Biochemist: How does a small helical binder grip a surface where aromatic rings lie among charged side chains and polar loops? That is the problem posed by this site on a Pseudomonas replication protein.

The target sequence is: MAYRFSKLPTGWTRTTGCDLGAFKAGGQAGTSIAALKCLLAVSLQADFHTRTAAVSYNDFELLTGLSRPMISKGLRMLADMQILTIAGDHAHRYTVNEVGDNYWAKLPFDLLRLRLKELGNRGAIRLAALKIYVILIARRSNKFDWTALTYEQIVEHTGVRRADVRAGLSELYSIGLLHADMVHPEDGKPAFRAYFIRGLTVADPRLGKVPDAV

The starting minibinder is: QDFFEELQEILTLKQLEKLVDFFMFAAIMNLSKKETKKKAEELMKDKDFKKKFKKFVKKNKDEIKSLLSSKEGRDKLQDKFQQLEHKIEEKLQ

Predicted starting complex, target first:
């Protein structure tokens, strides 16, 4: 199976005031989830070089599981944050804006387009799951199919409450987007927890074994 | 402008990819001094790269040392190498 990916521009995650912390929970959790789901949907559909996609509201509904009013709210939030540019109402064309040089990450095209709608659209835990997924994707080296971040680093980069991190990760495990396991360095260094991102498998014997799901 | 731009100017794309691979692997897997030296020796088999990289390190020694002296500097260094990794990947598309 060829492992296809889409480009997610991630420079905005490194911009104060416009990072993952700006996607607020509480009364805004639904809109924040809608914004992140729509960003991922556009990124999955966008041309690698132009970062532009034609995405109908029907396509958004199918990819995200969102209602049309929530899609509208999410897209408006992304536009207000300047993460997304919307080209005319009738064109249904969207550009994911690039901030800084070469800050982007690989999205698993086949897996994510199937599983994104399986994540619920309400609540702090589902928002935490999306934020965690984005930061793990953004911080992954192309050499590995995993990212190692501590809970403290996840909180620092996403603004997710520490108490919500485990539950957010569990949401991602349950829909099959990632799993956790220990990486064992060969030279006797302590093992460390890593989050293996499904759908971007990179077989490299120098990196140890690829862990199984669960 | 900075020494990461200098690396891109003096190294071929293939040489730059191997340097980035070395750095990201060593940093992420937290390799021992012995394993790091072994992988560095493999990288240094390319005599053209070896000459260019040694000159580059000597020229930029103080800046590199400054970056390695703090957690913020090491995080910035890893971030910049990740940026280079993605730039290389983009050129291959």
């Amino acid at each position: 199976m060829a492992y296809r990916f889409s480009k997610l521009p991630t420079g905005w995650t490194r911009t104060t005031g416009c990072d993952l912390g700006a996607f607020k929970a509480g009364g805004q959790a639904g809109t924040s989830i809608a914004a992140l789901k729509c960003l991922l949907a556009v990124s999955l559909q966008a041309d690698f070089h132009t970062r532009t996609a034609a995405v109908s509201y029907n396509d958004f509904e199918l990819l995200t599981g969102l209602s049309r009013p929530m899609i509208s709210k999410g897209l408006r939030m992304l536009a207000d944050m300047q993460i997304l540019t919307i080209a005319g109402d009738h064109a249904h064309r969207y550009t994911v804006n690039e901030v800084g040089d070469n800050y982007w990450a690989k999205l698993p095209f086949d897996l994510l387009r199937l599983r994104l709608k399986e994540l619920g659209n309400r609540g702090a835990i589902r928002l935490a799951a999306l934020k965690i997924y984005v930061i793990l994707i953004a911080r992954r080296s192309n050499k590995f199919d995993w990212t190692a971040l501590t809970y403290e680093q996840i909180v620092e980069h996403t603004g997710v409450r520490r108490a919500d991190v485990r539950a957010g990760l569990s949401e991602l495990y349950s829909i099959g987007l990632l799993h956790a396991d220990m990486v064992h360095p060969e030279d006797g260094k302590p093992a460390f927890r890593a989050y293996f991102i499904r759908g971007l498998t990179v077989a490299d014997p120098r990196l140890g074994k690829v862990p199984d799901a669960v | 402008q900075d020494f990461f731009e200098e690396l891109q100017e003096i190294l071929t794309l293939k040489q730059l990819e191997k340097l980035v691979d070395f750095f990201m692997f060593a940093a992420i897997m937290n390799l021992s001094k012995k394993e790091t030296k072994k992988k560095a020796e493999e990288l240094m088999k390319d005599k053209d790269f070896k000459k260019k990289f040694k000159k580059f390190v000597k020229k930029n020694k103080d800046e590199i040392k400054s970056l390695l002296s703090s957690k913020e500097g090491r995080d910035k260094l890893q971030d910049k190498f990740q940026q280079l990794e993605h730039k290389i990947e983009e050129k291959l598309q």

Structural biologist: It must cover the rings while giving nearby polar groups partners to replace the water they lose. The starting binder lays helix 2 against the target's Phe144 and Trp146, and helix 5 along the target's Asn102 to Lys106. All structures and outcomes here come from computation, not experiment.

Biochemist: What happens with Asp21 to Ala and Ile28 to Gln, in the binder's helix 2?

Structural biologist: The variant underperforms in silico and has no reliable pose. In the parent, Asp21 forms a salt bridge with the target's Lys143, and Ile28 rests on its Phe144 and Trp146. Alanine cannot pair with a charge and glutamine is more polar than isoleucine, so either replacement could be responsible.

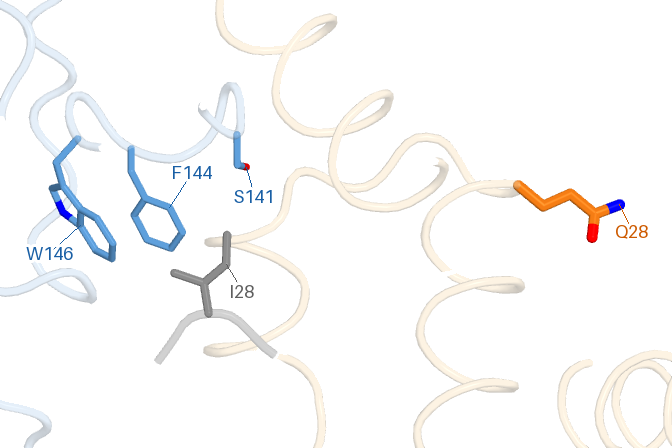
Ile28 to Gln, laid onto the parent's pose near Phe144 and Trp146, with the old side chain gray, the new one orange and target residues blue. The close-ups each come from a single predicted structure, whose polar contacts are dashed; the description keeps to bonds found in a majority of the models.

Biochemist: And Asn30 to Leu, in the binder loop after that helix?

Structural biologist: It underperforms the parent in silico. Asn30 only grazes the target's Asp187 and Lys189, yet with leucine the binder cannot be placed confidently. Such light contacts don't explain that, though a greasy side chain may suit these charged surroundings poorly.

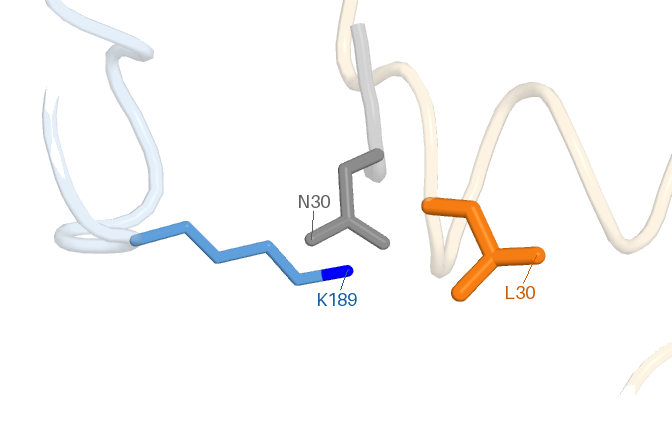
Asn30 to Leu, beside the target's Lys189.

Biochemist: What about Asp21 to Tyr with Glu90 to Leu, in helix 5?

Structural biologist: In silico the pair underperforms, leaving the pose uncertain. Glu90 lies on the target's Phe48 and pairs with its Lys7, although the like-charged Glu98 is close. Leucine might suit the ring, but the variant gives up the acids facing both Lys7 and Lys143.

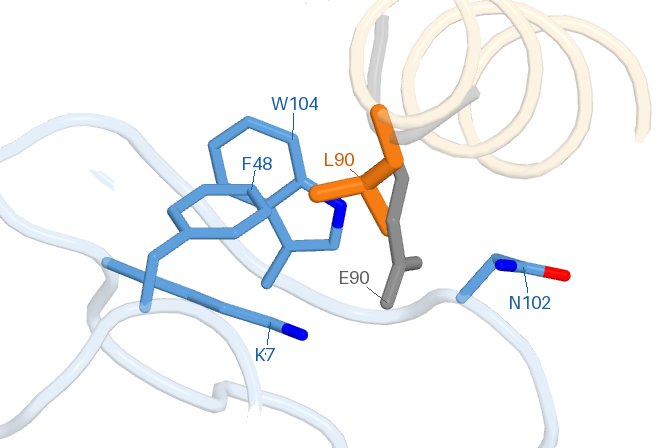
Glu90 to Leu, laid onto the parent's pose near the target's Lys7, Phe48 and Trp104.

Biochemist: How do Gln83 to Lys and Glu85 to Gln fare in helix 5?

Structural biologist: They underperform in silico, with no dependable pose. The parent's Gln83 hydrogen-bonds to the backbone of the target's Asp101, and Glu85 to its Ser141 and the backbone of Asn142 and Lys143. Making the helix more positive near that lysine may be unfavorable.

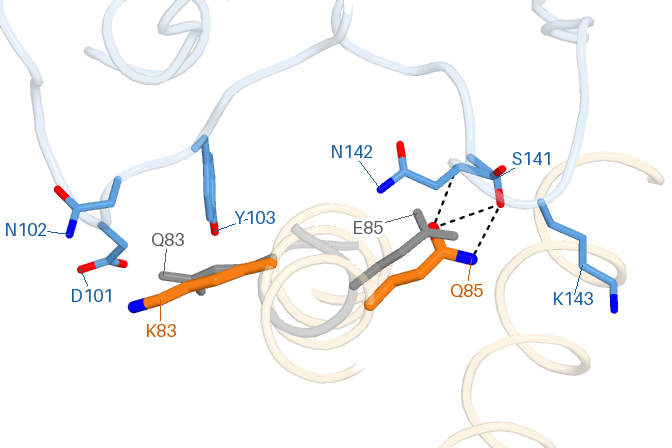
Gln83 to Lys and Glu85 to Gln, with the target's Asp101 to Tyr103 and Ser141 to Lys143.

Biochemist: What does His86 to Asn do on the same helix?

Structural biologist: It outperforms in silico and becomes the parent. His86 lies against the target's Trp104 and hydrogen-bonds to its backbone. Asparagine keeps those interactions and also engages Asn102, including its backbone. Nearby, the binder's Gln83 gains a bond to Tyr103, while Gln82 and Glu85 each lose some contact. A compact amide, able to donate and accept hydrogen bonds, seems to suit this exposed backbone.

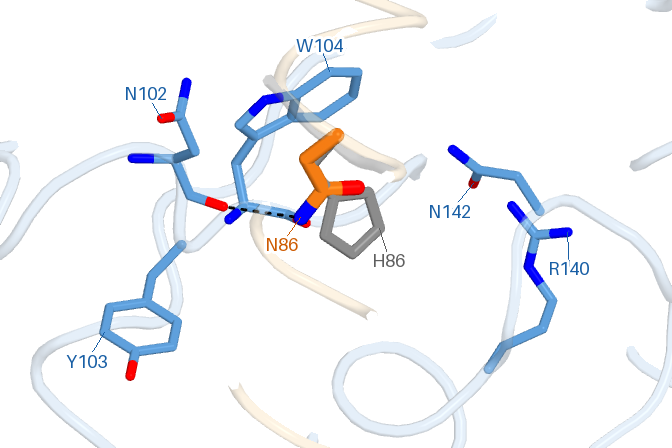
His86 to Asn, near the target's Asn102, Tyr103 and Trp104.

Biochemist: Suppose Asn86 to Gln comes together with Glu89 to Tyr?

Structural biologist: That underperforms in silico by a wide margin, and no trustworthy pose emerges. Glutamine's extra carbon may carry the amide past Asn86's backbone partners. Tyrosine also forfeits the salt bridge from Glu89 to the target's Lys106, and adds bulk beside Trp104. The effects cannot be separated.

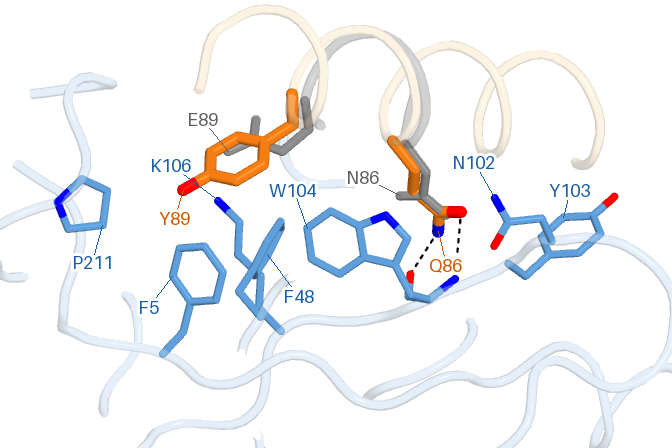
Asn86 to Gln and Glu89 to Tyr, near the target's Asn102, Trp104 and Lys106.

Biochemist: What about Glu85 to Asp?

Structural biologist: It roughly matches the parent in silico and is not kept. Glu85 bonds to the target's Ser141 and the backbone of Asn142. The shorter acid leaves Ser141, bonds to Asn142 and forms a salt bridge with Lys143, apparently an even trade.

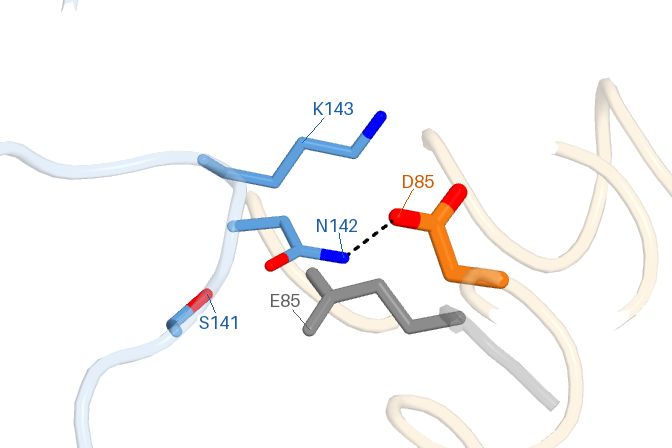
Glu85 to Asp, beside the target's Ser141, Asn142 and Lys143.

Biochemist: And Met29 to Val in helix 2, with Glu42 to Ile in helix 3?

Structural biologist: Little changes in silico, so the parent stays. Met29 reaches the target's Phe144, Trp146 and Val183, whereas the shorter valine touches only Phe144. Ile42 loses the glutamate's contact with the target's Ala213, and the binder's Asn30 gains a hydrogen bond to Lys189. The lost packing seems either dispensable or offset.

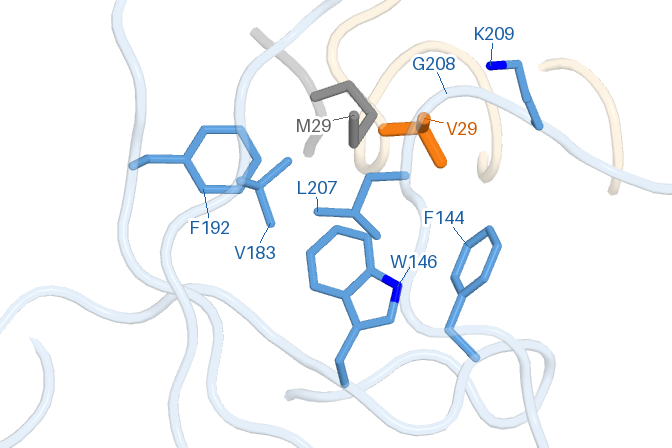
Met29 to Val, near the target's Phe144, Trp146 and Val183.

Biochemist: What comes of Leu68 to Met in helix 4, with Gln83 to Leu?

Structural biologist: This variant strongly outperforms in silico, and both replacements carry forward. Neither side chain at 68 has lasting contact with the target. Gln83 hydrogen-bonds to the target's Asp101 backbone and Tyr103, while leucine instead nestles against Asp101, Asn102 and Tyr103. The binder's Asp79 and Asn86 gain hydrogen bonds through their own backbones to Tyr103 and Trp104, although Asn86 leaves Asn102. Its Phe25 now reaches Val214. Nonpolar packing at 83 plausibly seats the helix better, but Met68 could contribute through the binder's fold.

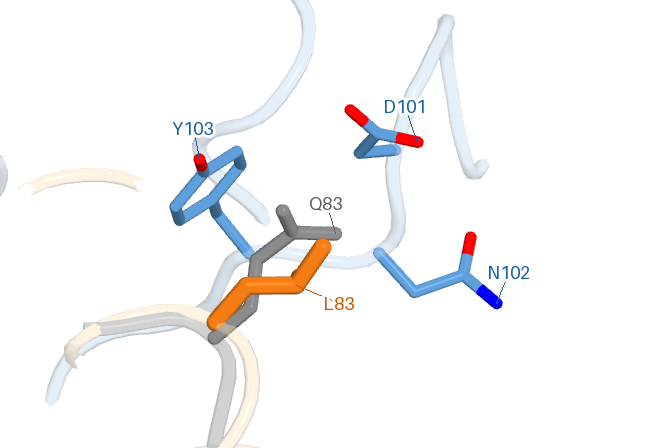
Gln83 to Leu, against the target's Asp101, Asn102 and Tyr103.

Biochemist: Back in the binder's loop, what about Asn30 to Glu and Ser32 to Arg?

Structural biologist: Together they underperform in silico. Asn30's backbone hydrogen bond to the target's Lys189 gives way to a salt bridge from Glu30. Ser32 brushes that lysine, while Arg32 brushes the target's Arg206. The binder shifts and Phe25 loses Val214, so a new salt bridge is no guarantee of a better overall fit.

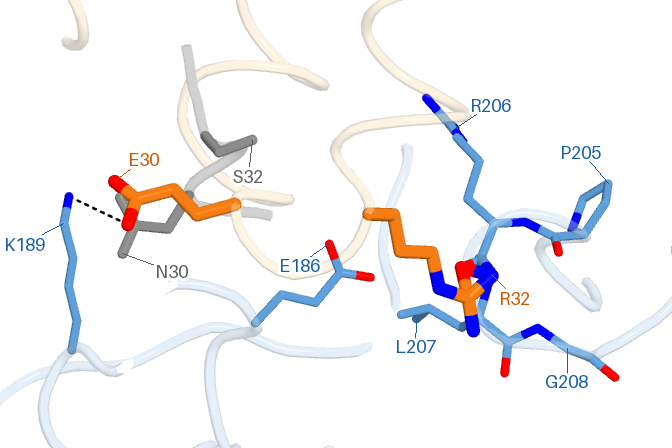
Asn30 to Glu and Ser32 to Arg near the target's Lys189 and Arg206, with the old binder laid onto the new pose.

Biochemist: And Asp79 to Arg in helix 5, with Gln93 to Phe at the binder's tip?

Structural biologist: The variant underperforms badly in silico and lacks a credible pose. Asp79 pairs with the target's Arg14, so reversing its charge probably turns attraction into repulsion. Gln93 rests on the target's Phe48, where a ring looks reasonable, but its own effect stays unknown.

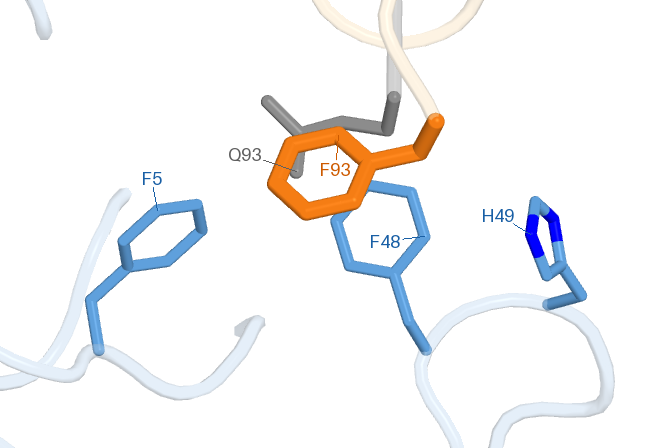
Gln93 to Phe, near the target's Phe5, Phe48 and His49.

Biochemist: How about Ser32 to Asn with Glu85 to Asn?

Structural biologist: In silico, they underperform severely. Asn32 drifts from the target's Lys189 to skim Glu186 and Lys209. Asn85 touches Lys143 but lacks the glutamate's bond to Ser141. The pose moves, and the binder's Asp79 loses its backbone bond to Tyr103. Since aspartate is tolerated at 85 in an earlier parent, charge may matter more than length there, though Asn32 clouds the inference.

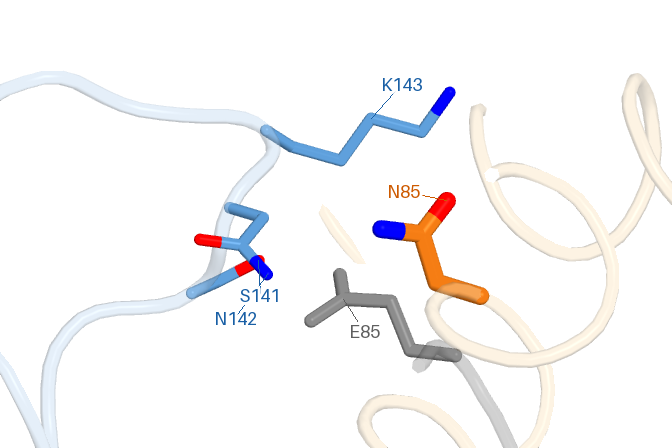
Glu85 to Asn, beside the target's Ser141, Asn142 and Lys143.

Biochemist: What does Ile28 to Gln do alone?

Structural biologist: It comes out about level in silico and is not adopted. Glutamine keeps isoleucine's contact with the target's Phe144 and Trp146 and adds a bond to the Trp146 backbone, while the binder's Phe25 loses Val214. This casts suspicion on Asp21 to Ala in the first variant, although the parent has since changed.

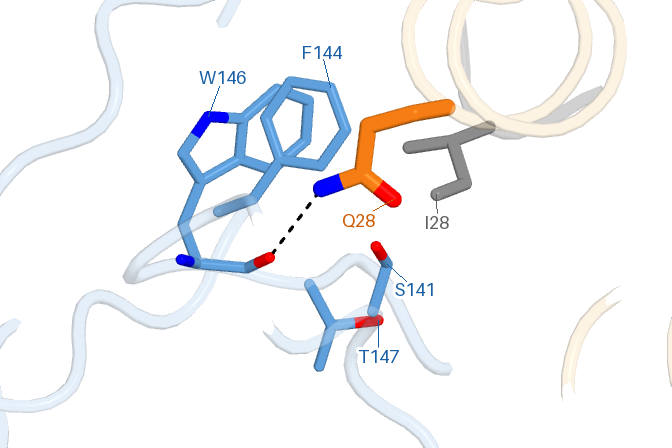
Ile28 to Gln, near the target's Phe144 and Trp146.

Biochemist: And Leu31 to Phe, in the binder's loop?

Structural biologist: The result is essentially a tie in silico, and the parent stands. Leucine only skims the target's Lys189, and phenylalanine skims Lys189 and Val210. The larger ring seems to find little to cover.

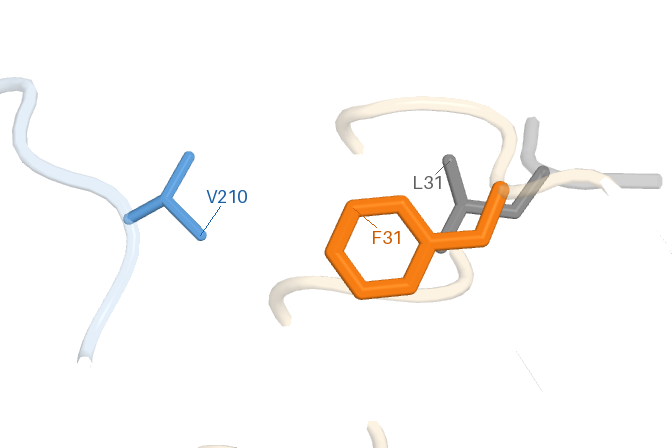
Leu31 to Phe, near the target's Val210.

Biochemist: What happens with Leu83 to Trp?

Structural biologist: Tryptophan underperforms leucine greatly in silico. It still lies on the target's Asn102 and Tyr103, and swaps packing against Asp101 for a hydrogen bond to its backbone. However, the binder's Asn86 loses the bond from its own backbone to Trp104, and Phe25 loses Val214. The bulky indole may disturb how the helix sits.

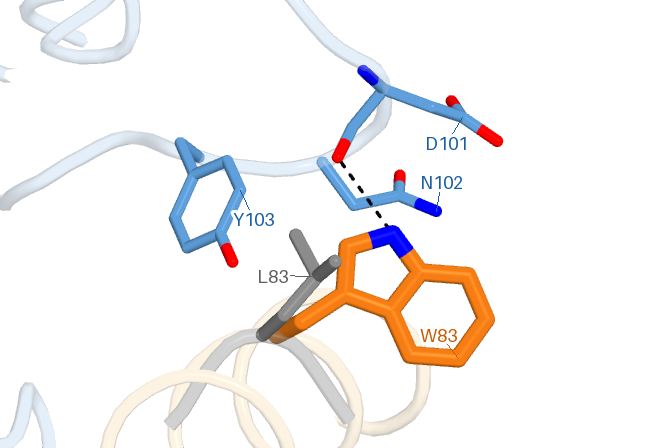
Leu83 to Trp, against the target's Asp101, Asn102 and Tyr103.

Biochemist: And Leu83 to Tyr?

Structural biologist: That also underperforms in silico, less drastically. Tyrosine touches the same target residues as leucine. The binder's Phe25 loses Val214, while its Glu89 and Gln93 gain packing on Lys106 and Phe5. Those contacts don't clearly explain the drop, but the site seems to prefer a branched aliphatic shape to either ring.

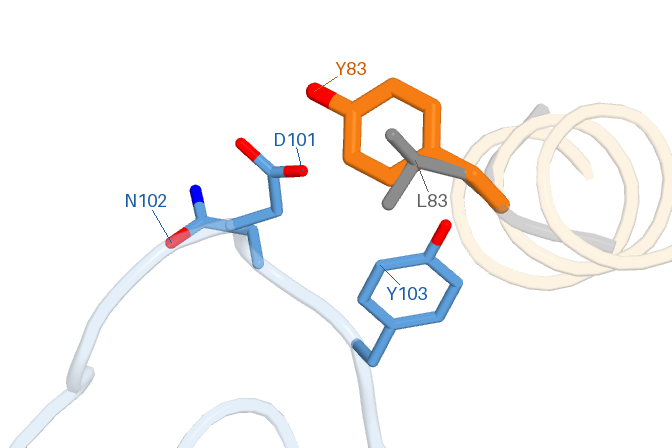
Leu83 to Tyr, against the target's Asp101, Asn102 and Tyr103.

Biochemist: What about Phe22 to Leu in helix 2, with Ser32 to Gly?

Structural biologist: The combination underperforms in silico. Leu22 loses the ring's faint contact with the target's Val214, and Gly32 grazes Asp187 instead of Lys189. The binder's Asn30 also loses its backbone bond to Lys189. Glycine may loosen the loop, or the smaller leucine may unsettle the binder's own packing.

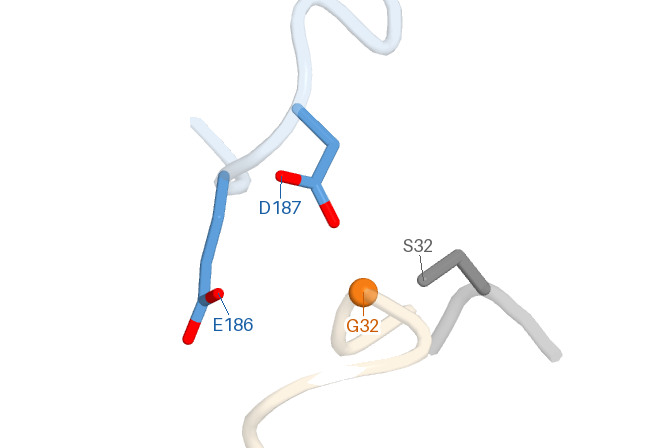
Ser32 to Gly near the target's Glu186 and Asp187, with the old binder laid onto the new pose.

Biochemist: And Phe25 to Tyr in helix 2, with Gln78 to Phe in helix 5?

Structural biologist: This pair outperforms the parent in silico and is kept. Tyr25 stays on the target's Phe144 but gives up Val214, so that contact appears dispensable. Position 78 has no persistent target contact before or after, and the binder's Glu35 gains packing on Asp187. These contacts don't account for the gain, and neither replacement can take the credit alone.

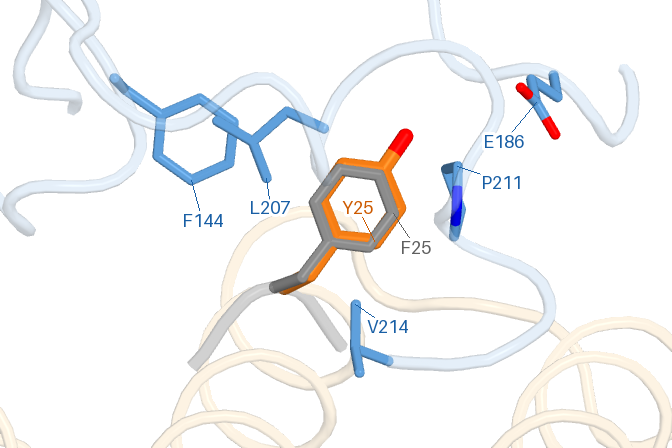
Phe25 to Tyr, near the target's Phe144, Glu186 and Val214.

Biochemist: Which design comes out best overall?

Structural biologist: That last variant, which far outperforms the start in silico and has a confidently predicted interface. It carries Tyr25, Met68, Phe78, Leu83 and Asn86.

Its sequence is: QDFFEELQEILTLKQLEKLVDFFMYAAIMNLSKKETKKKAEELMKDKDFKKKFKKFVKKNKDEIKSLMSSKEGRDKLFDKFQLLENKIEEKLQ

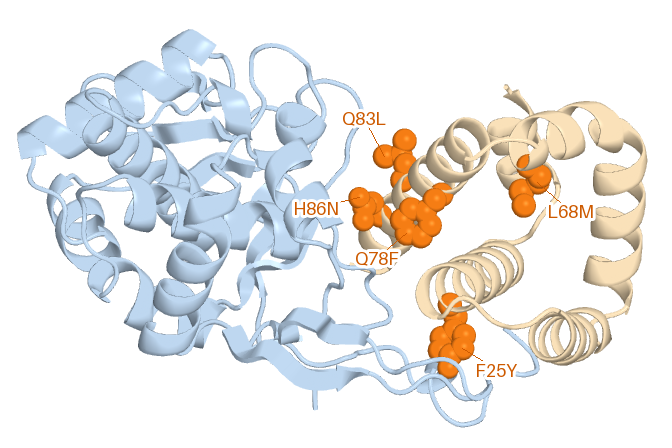
The final complex, with the target pale blue, the binder pale orange and side chains that differ from the start as orange spheres.

Biochemist: So what does this target want from a binder?

Structural biologist: On helix 5, the predictions favor leucine at 83 against the target's Asp101 to Tyr103, and a short amide at 86 for the Trp104 backbone. On helix 2, they favor an aromatic ring at 25 on Phe144, with neighbors at 28 and 29 covering Trp146 and tolerating some variation.

Around that packing, they favor keeping the binder's acids: Asp21 for Lys143, Asp79 for Arg14, Glu89 for Lys106, Glu90 for Lys7, and an acid at 85 for the Ser141 to Lys143 loop. Every variant that removes one of these charges underperforms, though always alongside another replacement. The predictions disfavor tryptophan or tyrosine at 83 and leucine at 30 and, more tentatively, replacing Ser32 in the loop that faces the target's Asp187 and Lys189.